# Substitutions in a minibinder against a DinB family protein

The surface that this binder covered, on a DinB family protein from Paenibacillaceae, was built from helices and the loops beside them. The helices presented aromatic and aliphatic side chains among histidines and charged residues, while the loops offered further aromatic rings and exposed backbone.

Target sequence: MNHPVVSQLIMARGWSLDIAELCPADLADVQLDAFPNTIRWQLGHILVVAERMLFSFAPHSSSLPFAFTGWFDSGTKPSDWRTRPPMMEELIALSRRQCERFLAIAPQQFDVRLDPPHFGFASYGECGGFVVVHESFHAGKMDEMLRVIKQNR

Starting sequence of the 93-residue minibinder: MRDDDDDDDDEEEFEEVKEELRELFEEAEEELEELEEAGGDGPNAEDLRQAREFFKFMFKDVENDPNPRASIFFLKVLVLHLRLVIERVRAAK

Predicted structure:
């Protein structure tokens, strides 16, 4: 039986991956005036935040290249990109691998207190809960963006 | 019963929660200034500084969302967490 946080992480990742796989490759970088970013940015952003909050400190170590923060971290946007970000196929593959790592988290890890806190979160469980909310929000935005982009092509 | 009044309520609520979060960012900055004057140290100041910066950039990502209903919820999550960090830092004084 999965820890409840892991079950929620898997559900949220399932939504974001469903949208990413439905997105034709040529639409991943479409940015309509109403949107501050793109579907490619959204998927990369989900990866970066989940990695920071769950896997960037002991007992884990991050598996995302440092360049990802320059492309996808909070506060970035596609118009700032100076180098080519990964293709959607690569982002999807990384998203699936990261989801496999959610399943590998020991259930008792979610009770571990963080001292000092990590970005204001005082336990691993708090980090996990935030990641669920954060990814669910961004998956919903990806869903909306894809629908609107398809209506306008 | 959905009409144009519902859209106006969402827009008003979005502006209200954005203003609440901006006030918390100012409150956090004031708290950091007090910690610096008191010898500026350790994990409490770093905790608050990291949290403030983290949530400030997340706020920037959504502050102009054309469909504010979902962003209202997300900003309330940021308000909750930033307020909890400020309370924790104050309690440790």
């Amino acid at each position: 039986m999965n820890h409840p946080v892991v079950s929620q992480l898997i559900m949220a990742r399932g939504w974001s991956l469903d949208i990413a796989e439905l997105c034709p490759a040529d639409l991943a970088d479409v940015q309509l005036d109403a949107f501050p970013n793109t579907i490619r940015w959204q998927l990369g952003h989900i990866l970066v935040v989940a990695e920071r909050m769950l896997f960037s400190f002991a007992p884990h170590s991050s598996s995302l290249p440092f360049a990802f923060t320059g492309w996808f971290d909070s506060g970035t946007k596609p118009s700032d990109w100076r180098t080519r970000p990964p293709m959607m196929e690569e982002l999807i593959a990384l998203s699936r691998r990261q989801c496999e790592r959610f399943l590998a988290i020991a259930p008792q890890q979610f009770d571990v207190r963080l001292d000092p806190p990590h970005f204001g979160f005082a336990s691993y469980g708090e980090c996990g809960g935030f990641v669920v909310v954060h990814e669910s929000f961004h998956a919903g935005k990806m869903d909306e963006m894809l629908r609107v982009i398809k209506q306008n092509r | 019963m959905r009409d144009d009044d519902d859209d106006d309520d969402d827009e008003e609520e979005f502006e209200e929660v954005k203003e609440e979060l901006r006030e918390l960012f100012e409150e956090a900055e004031e708290e950091l200034e007090e910690l610096e004057e008191a010898g500026g140290d350790g994990p409490n100041a770093e905790d608050l500084r990291q949290a403030r910066e983290f949530f400030k950039f997340m706020f920037k990502d959504v502050e102009n969302d054309p469909n504010p209903r979902a962003s209202i919820f997300f900003l309330k999550v940021l308000v909750l967490h930033l307020r909890l960090v400020i309370e924790r830092v104050r309690a440790a004084k």

All structures and binding effects described here were predicted by computation, and none was measured.

The binder met the target with its second and third helices and the loop joining them. Each step applied substitutions to the working design, meaning the best design so far, and was judged against it.

## Step 1: Q50Y and V85Q

The Q50Y/V85Q pair was predicted to reduce affinity sharply. In the binder, Gln50 on helix 2 had rested against target Phe119, and Val85 on helix 3 against target Gly120. The variant could not be placed reliably on the target, so its contacts were unknown. Larger side chains may have crowded this target loop. Neither substitution was kept.

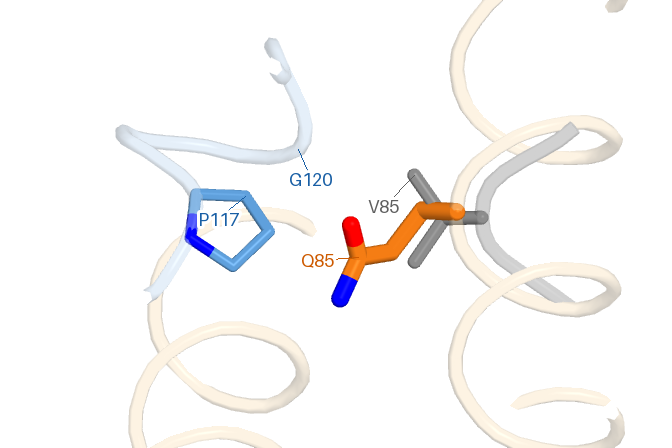
V85Q beside target Pro117 and Gly120, with the old side chain in gray, the new one in orange and target residues in blue. Dashes in these pictures mark polar contacts in a single prediction; some don't hold up in repeat predictions, and the text doesn't count them.

## Step 2: F74L and H81V

For F74L with H81V, the verdict was a predicted loss. On binder helix 3, Phe74 had spanned target Phe130, His134 and Phe137, whereas leucine reached only Phe137. Val81 preserved the histidine's contact with target Phe121. Hydrogen bonds to target Ser74 and Glu144 also disappeared, although one formed to the backbone of target Phe119. Thinner coverage of the aromatic patch plausibly contributed, and the pair was dropped.

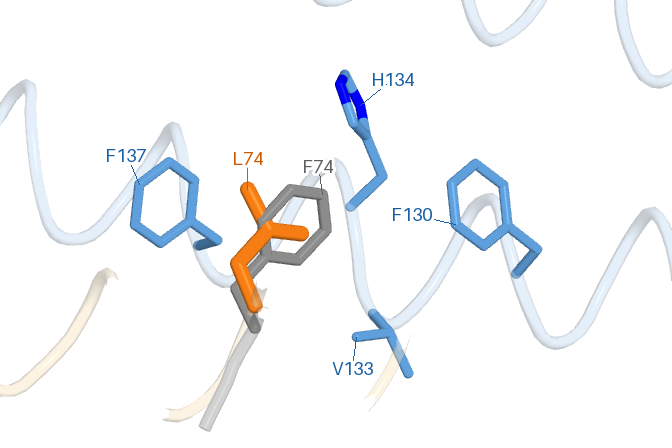
F74L with target Phe130, Val133, His134 and Phe137.

## Step 3: F57M and D61E

With F57M and D61E, the modelled interaction kept roughly the strength of the working design. On binder helix 2, Met57 touched target Ser74 but gave up the phenylalanine's contact with Gly75. Glu61 retained the aspartate's hydrogen bond to target Ser74 and exchanged one to the Gly75 backbone for one to His45. These trades may have balanced, and the working design stood.

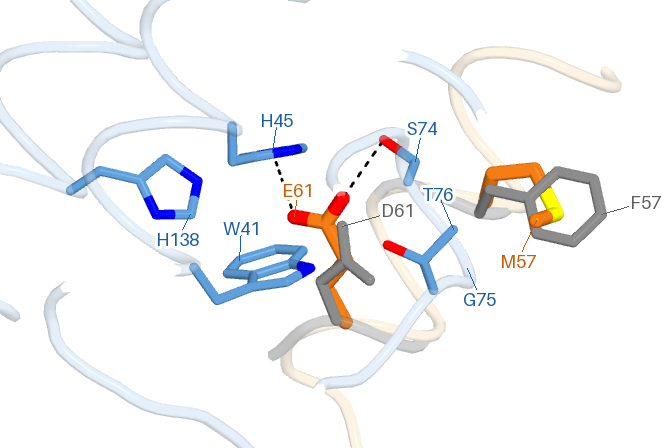
D61E and F57M with target Trp41, His45, Ser74 and Gly75.

## Step 4: D61S and S71F

Together, D61S and S71F were a strongly affinity-reducing change in the prediction. Binder Asp61 had hydrogen-bonded to target Ser74 and Gly75, while binder Ser71 had lain against target Phe137. No dependable arrangement of the complex emerged. Serine may have been too short to replace the aspartate, or phenylalanine too bulky at position 71. Both were discarded.

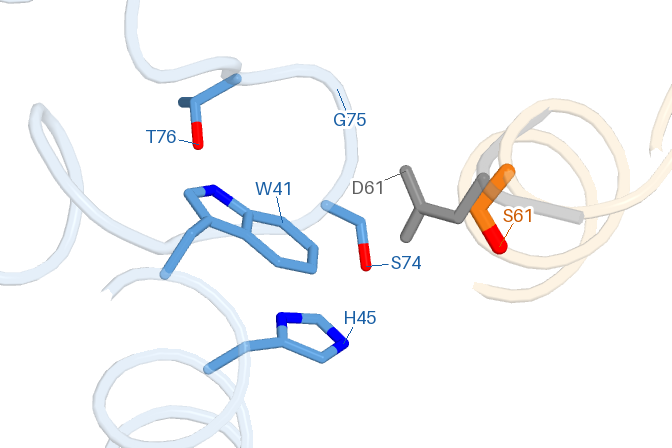
D61S near target Trp41, His45, Ser74 and Gly75.

## Step 5: D47V and F54W

The computed verdict on D47V with F54W was neutral. On binder helix 2, Val47 touched target Pro117 as aspartate had. Trp54 kept the phenylalanine's contacts with target Met53, Phe119 and Phe130, added Val49 and Arg52, and hydrogen-bonded to Asp73. However, binder Phe55 and Met58 lost some packing, suggesting that the larger ring gained at its neighbours' expense. The pair was not adopted.

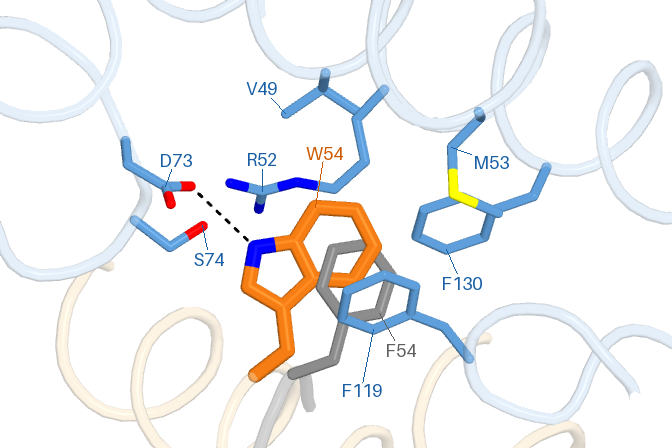
F54W among target Val49, Arg52, Met53, Asp73, Phe119 and Phe130.

## Step 6: Q50I and P66F

The Q50I/P66F variant was expected to bind about as strongly as the working design. Binder Ile50 stayed against target Phe119. In the binder's loop, Pro66 had touched only target Ala34, while phenylalanine also reached Phe35, Lys141, Glu144 and Met145. The contacts did not explain why this wider footprint brought no benefit, and nothing was carried forward.

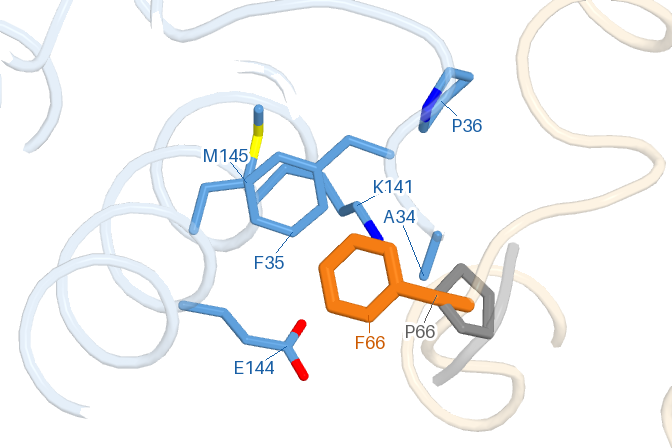
P66F with target Ala34, Phe35, Lys141, Glu144 and Met145.

## Step 7: M58E and H81F

Combining M58E with H81F lowered predicted affinity. Met58, on binder helix 2, had nestled against target Val49, Phe130 and His134; glutamate instead hydrogen-bonded to His45, Ser74 and His134. Binder Phe81 kept target Phe121 and added Phe130. Meanwhile, binder Asp61 and Asn67 lost their hydrogen bonds to target Ser74 and Glu144, respectively. Either substitution could have caused the decline, and the pair was set aside.

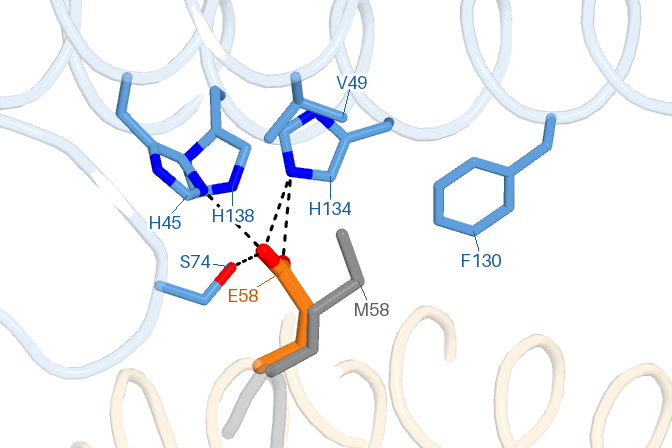
M58E with target His45, Val49, Ser74, Phe130 and His134.

## Step 8: F54A and F74I

For F54A with F74I, the verdict was a large predicted loss. Between them, the two binder phenylalanines had covered target Met53, Phe119, Phe130, His134 and Phe137. With both replaced, the binder's position became uncertain, probably because much of the hydrophobic centre of the interface had gone. The working design was unchanged.

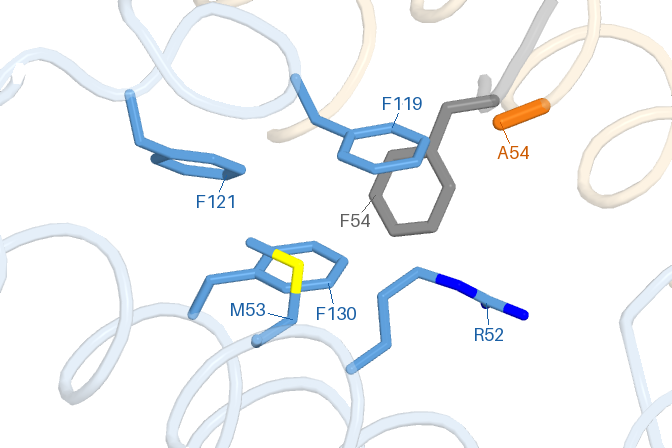
F54A with target Met53, Phe119, Phe121 and Phe130.

## Step 9: P66D and F74I

With P66D and F74I, the modelled interaction lost much of its strength. Binder Asp66 only grazed target Ala34, where proline had packed, and Ile74 retained just target Phe137 from the ring's former partners. Binder Asn67, Ser71 and Leu78 also lost contacts. The resemblance to step 2 suggested that position 74 needed a broad ring, although the aspartate may have added its own cost. Neither was retained.

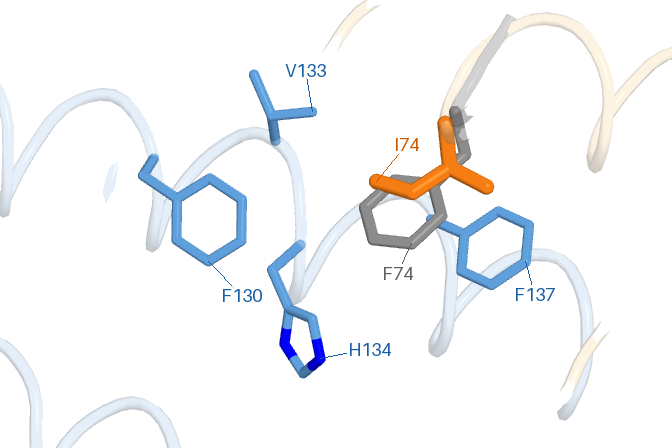
F74I facing target Phe130, Val133, His134 and Phe137.

## Step 10: D47E and F74P

The D47E/F74P pair was computed to reduce affinity greatly. Binder Asp47 had touched target Pro117 and binder Phe74 had covered the aromatic patch, but the variant gave no trustworthy complex for comparison. Proline lacks both the aromatic ring and the backbone hydrogen-bond donor that a helix uses, so it may have disturbed helix 3 as well as its packing. The pair was rejected.

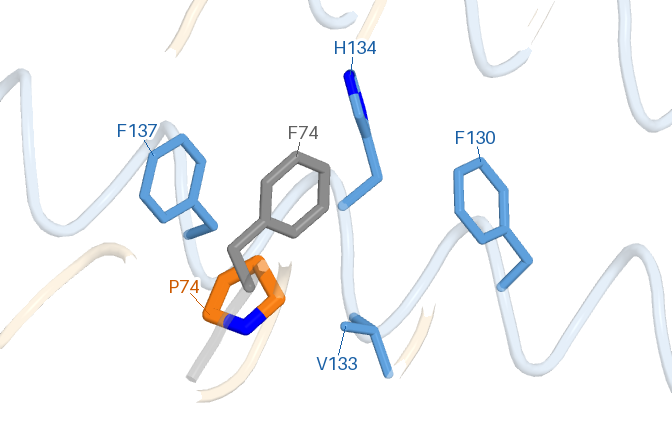
F74P opposite target Phe130, Val133, His134 and Phe137.

## Step 11: Q50K and F57L

The verdict on Q50K with F57L was a predicted gain. Binder Lys50 lay against target Phe119 as glutamine had, and Leu57 kept target Ser74 while releasing Gly75. Binder Ala51 newly reached target Phe119, and binder Arg88 left target Pro117. Lysine's long hydrocarbon stem can suit an aromatic face, but these modest shifts did not clearly explain the gain. This variant became the working design.

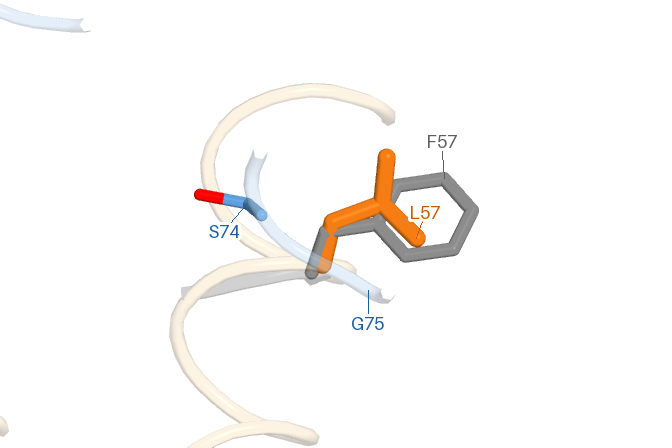
F57L beside target Ser74 and Gly75.

## Step 12: L57Y and V62I

With L57Y and V62I, the predicted interaction lost strength against the new working design. Binder Tyr57 added target Gly75 to the leucine's Ser74 contact, and Ile62 met target Phe137 as valine had. Binder Phe74 even gained target Val133, so the contacts offered no clear cause. A preference for a nonaromatic residue at position 57 was possible but unproven. Both substitutions were dropped.

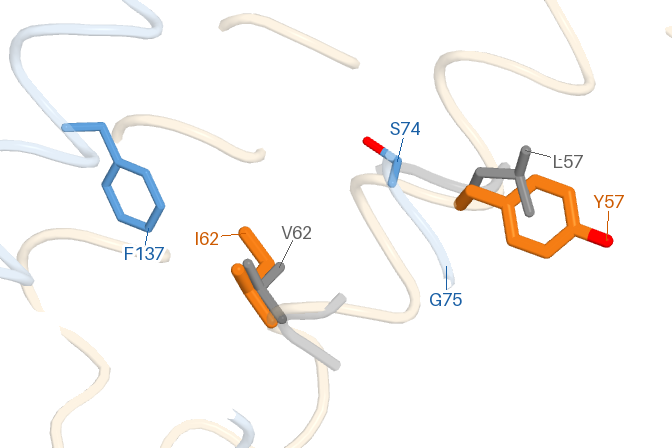
L57Y and V62I with target Ser74, Gly75 and Phe137.

## Step 13: M58E and V85A

M58E with V85A was predicted to be a strongly affinity-enhancing change. Binder Glu58 again replaced methionine's hydrophobic packing with hydrogen bonds to target His45, Ser74 and His134, whose side chains can all donate to a carboxylate. Ala85 scarcely reached target Gly120, where valine had rested. Elsewhere, binder Asp47 gained target His118 and Phe119, and binder Phe54 gained target Val49.

The same glutamate bonds had accompanied a loss in step 7, so they did not guarantee improvement. The difference could have come from keeping His81, shortening residue 85 or the presence of Lys50 and Leu57. Both new substitutions entered the working design.

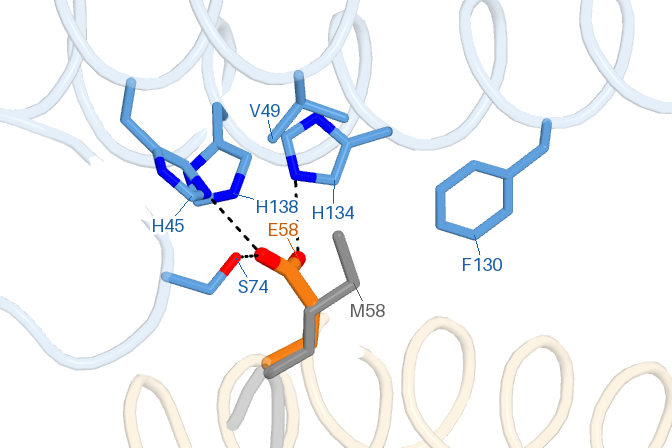
M58E among target His45, Val49, Ser74, Phe130 and His134.

## Step 14: A51V and H81F

For A51V with H81F, the computed verdict was a loss. Binder Val51 kept the alanine's contact with target Phe119, and Phe81 again added target Phe130 to Phe121. However, binder Phe54 lost target Met53, and binder Phe55 lost target Phe121, as though the extra bulk had displaced them. H81F had now appeared in two losing pairs, though never alone. The working design stayed as it was.

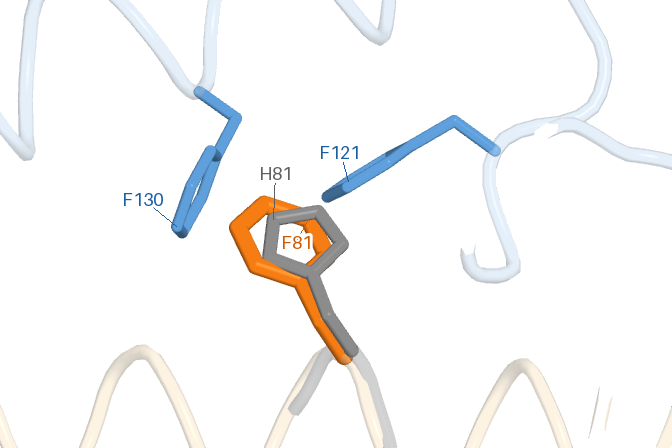
H81F with target Phe121 and Phe130.

## Step 15: L35I and F73A

The L35I/F73A variant roughly kept the predicted strength of the working design. Residue 35, on binder helix 1, made no lasting contact with the target in either form. Binder Phe73 had only brushed target Val133, so alanine probably gave up little by losing that touch. Neither substitution was taken up.

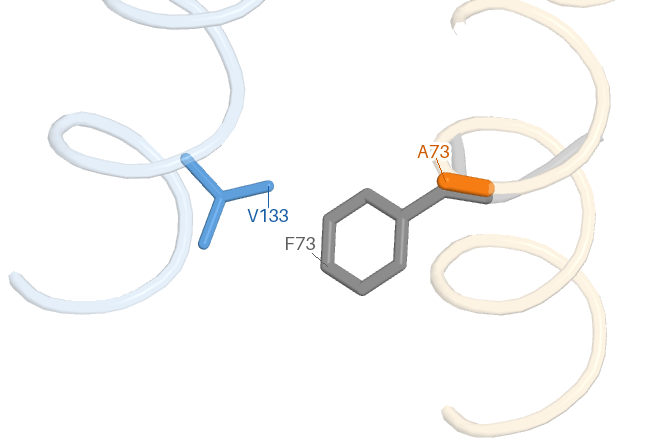
F73A near target Val133.

## The resulting design and what the target favored

The best design came from step 13 and carried Q50K, F57L, M58E and V85A. It was predicted to bind far better than the starting design, with a confidently modelled interface.

Final sequence: MRDDDDDDDDEEEFEEVKEELRELFEEAEEELEELEEAGGDGPNAEDLRKAREFFKLEFKDVENDPNPRASIFFLKVLVLHLRLAIERVRAAK

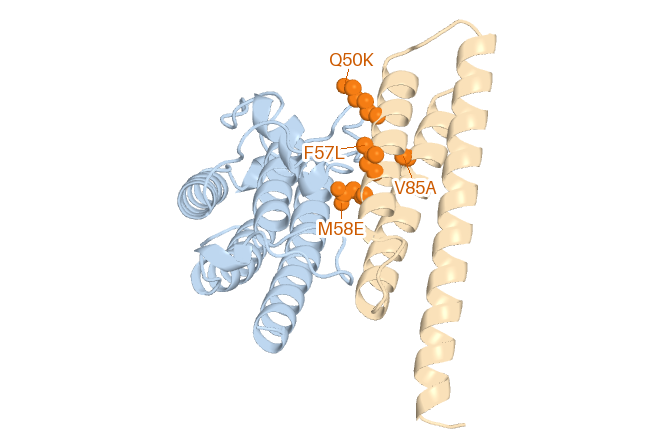
The whole final complex, with the target in pale blue, the binder in pale orange and side chains that differ from the start as orange spheres.

The predictions favored an aromatic centre, with binder Phe54, Phe55 and Phe74 covering target Phe119, Phe121, Phe130 and Phe137, supported by binder Val62, Val77 and Leu78. Tryptophan was tolerated at position 54, but every variant that replaced Phe74 fared worse.

Around that centre, the favored design matched polar groups. Binder Glu58 bonded to target His45, Ser74 and His134, while binder Asp47 and Asp61 held the backbone of target loops. Binder Asp65 and Arg88 formed salt bridges with target Lys141 and Glu126, respectively. At the edges, the preferred combination had lysine at binder position 50, leucine at 57, histidine at 81 and a small alanine at 85.

The predictions argued against stripping away the central rings or putting proline into helix 3, and variants with added bulk at binder positions 51, 71, 81 or 85 all lost ground. Because substitutions came in pairs, these single-position preferences remained inferences, and extra contacts alone were no assurance of stronger predicted binding.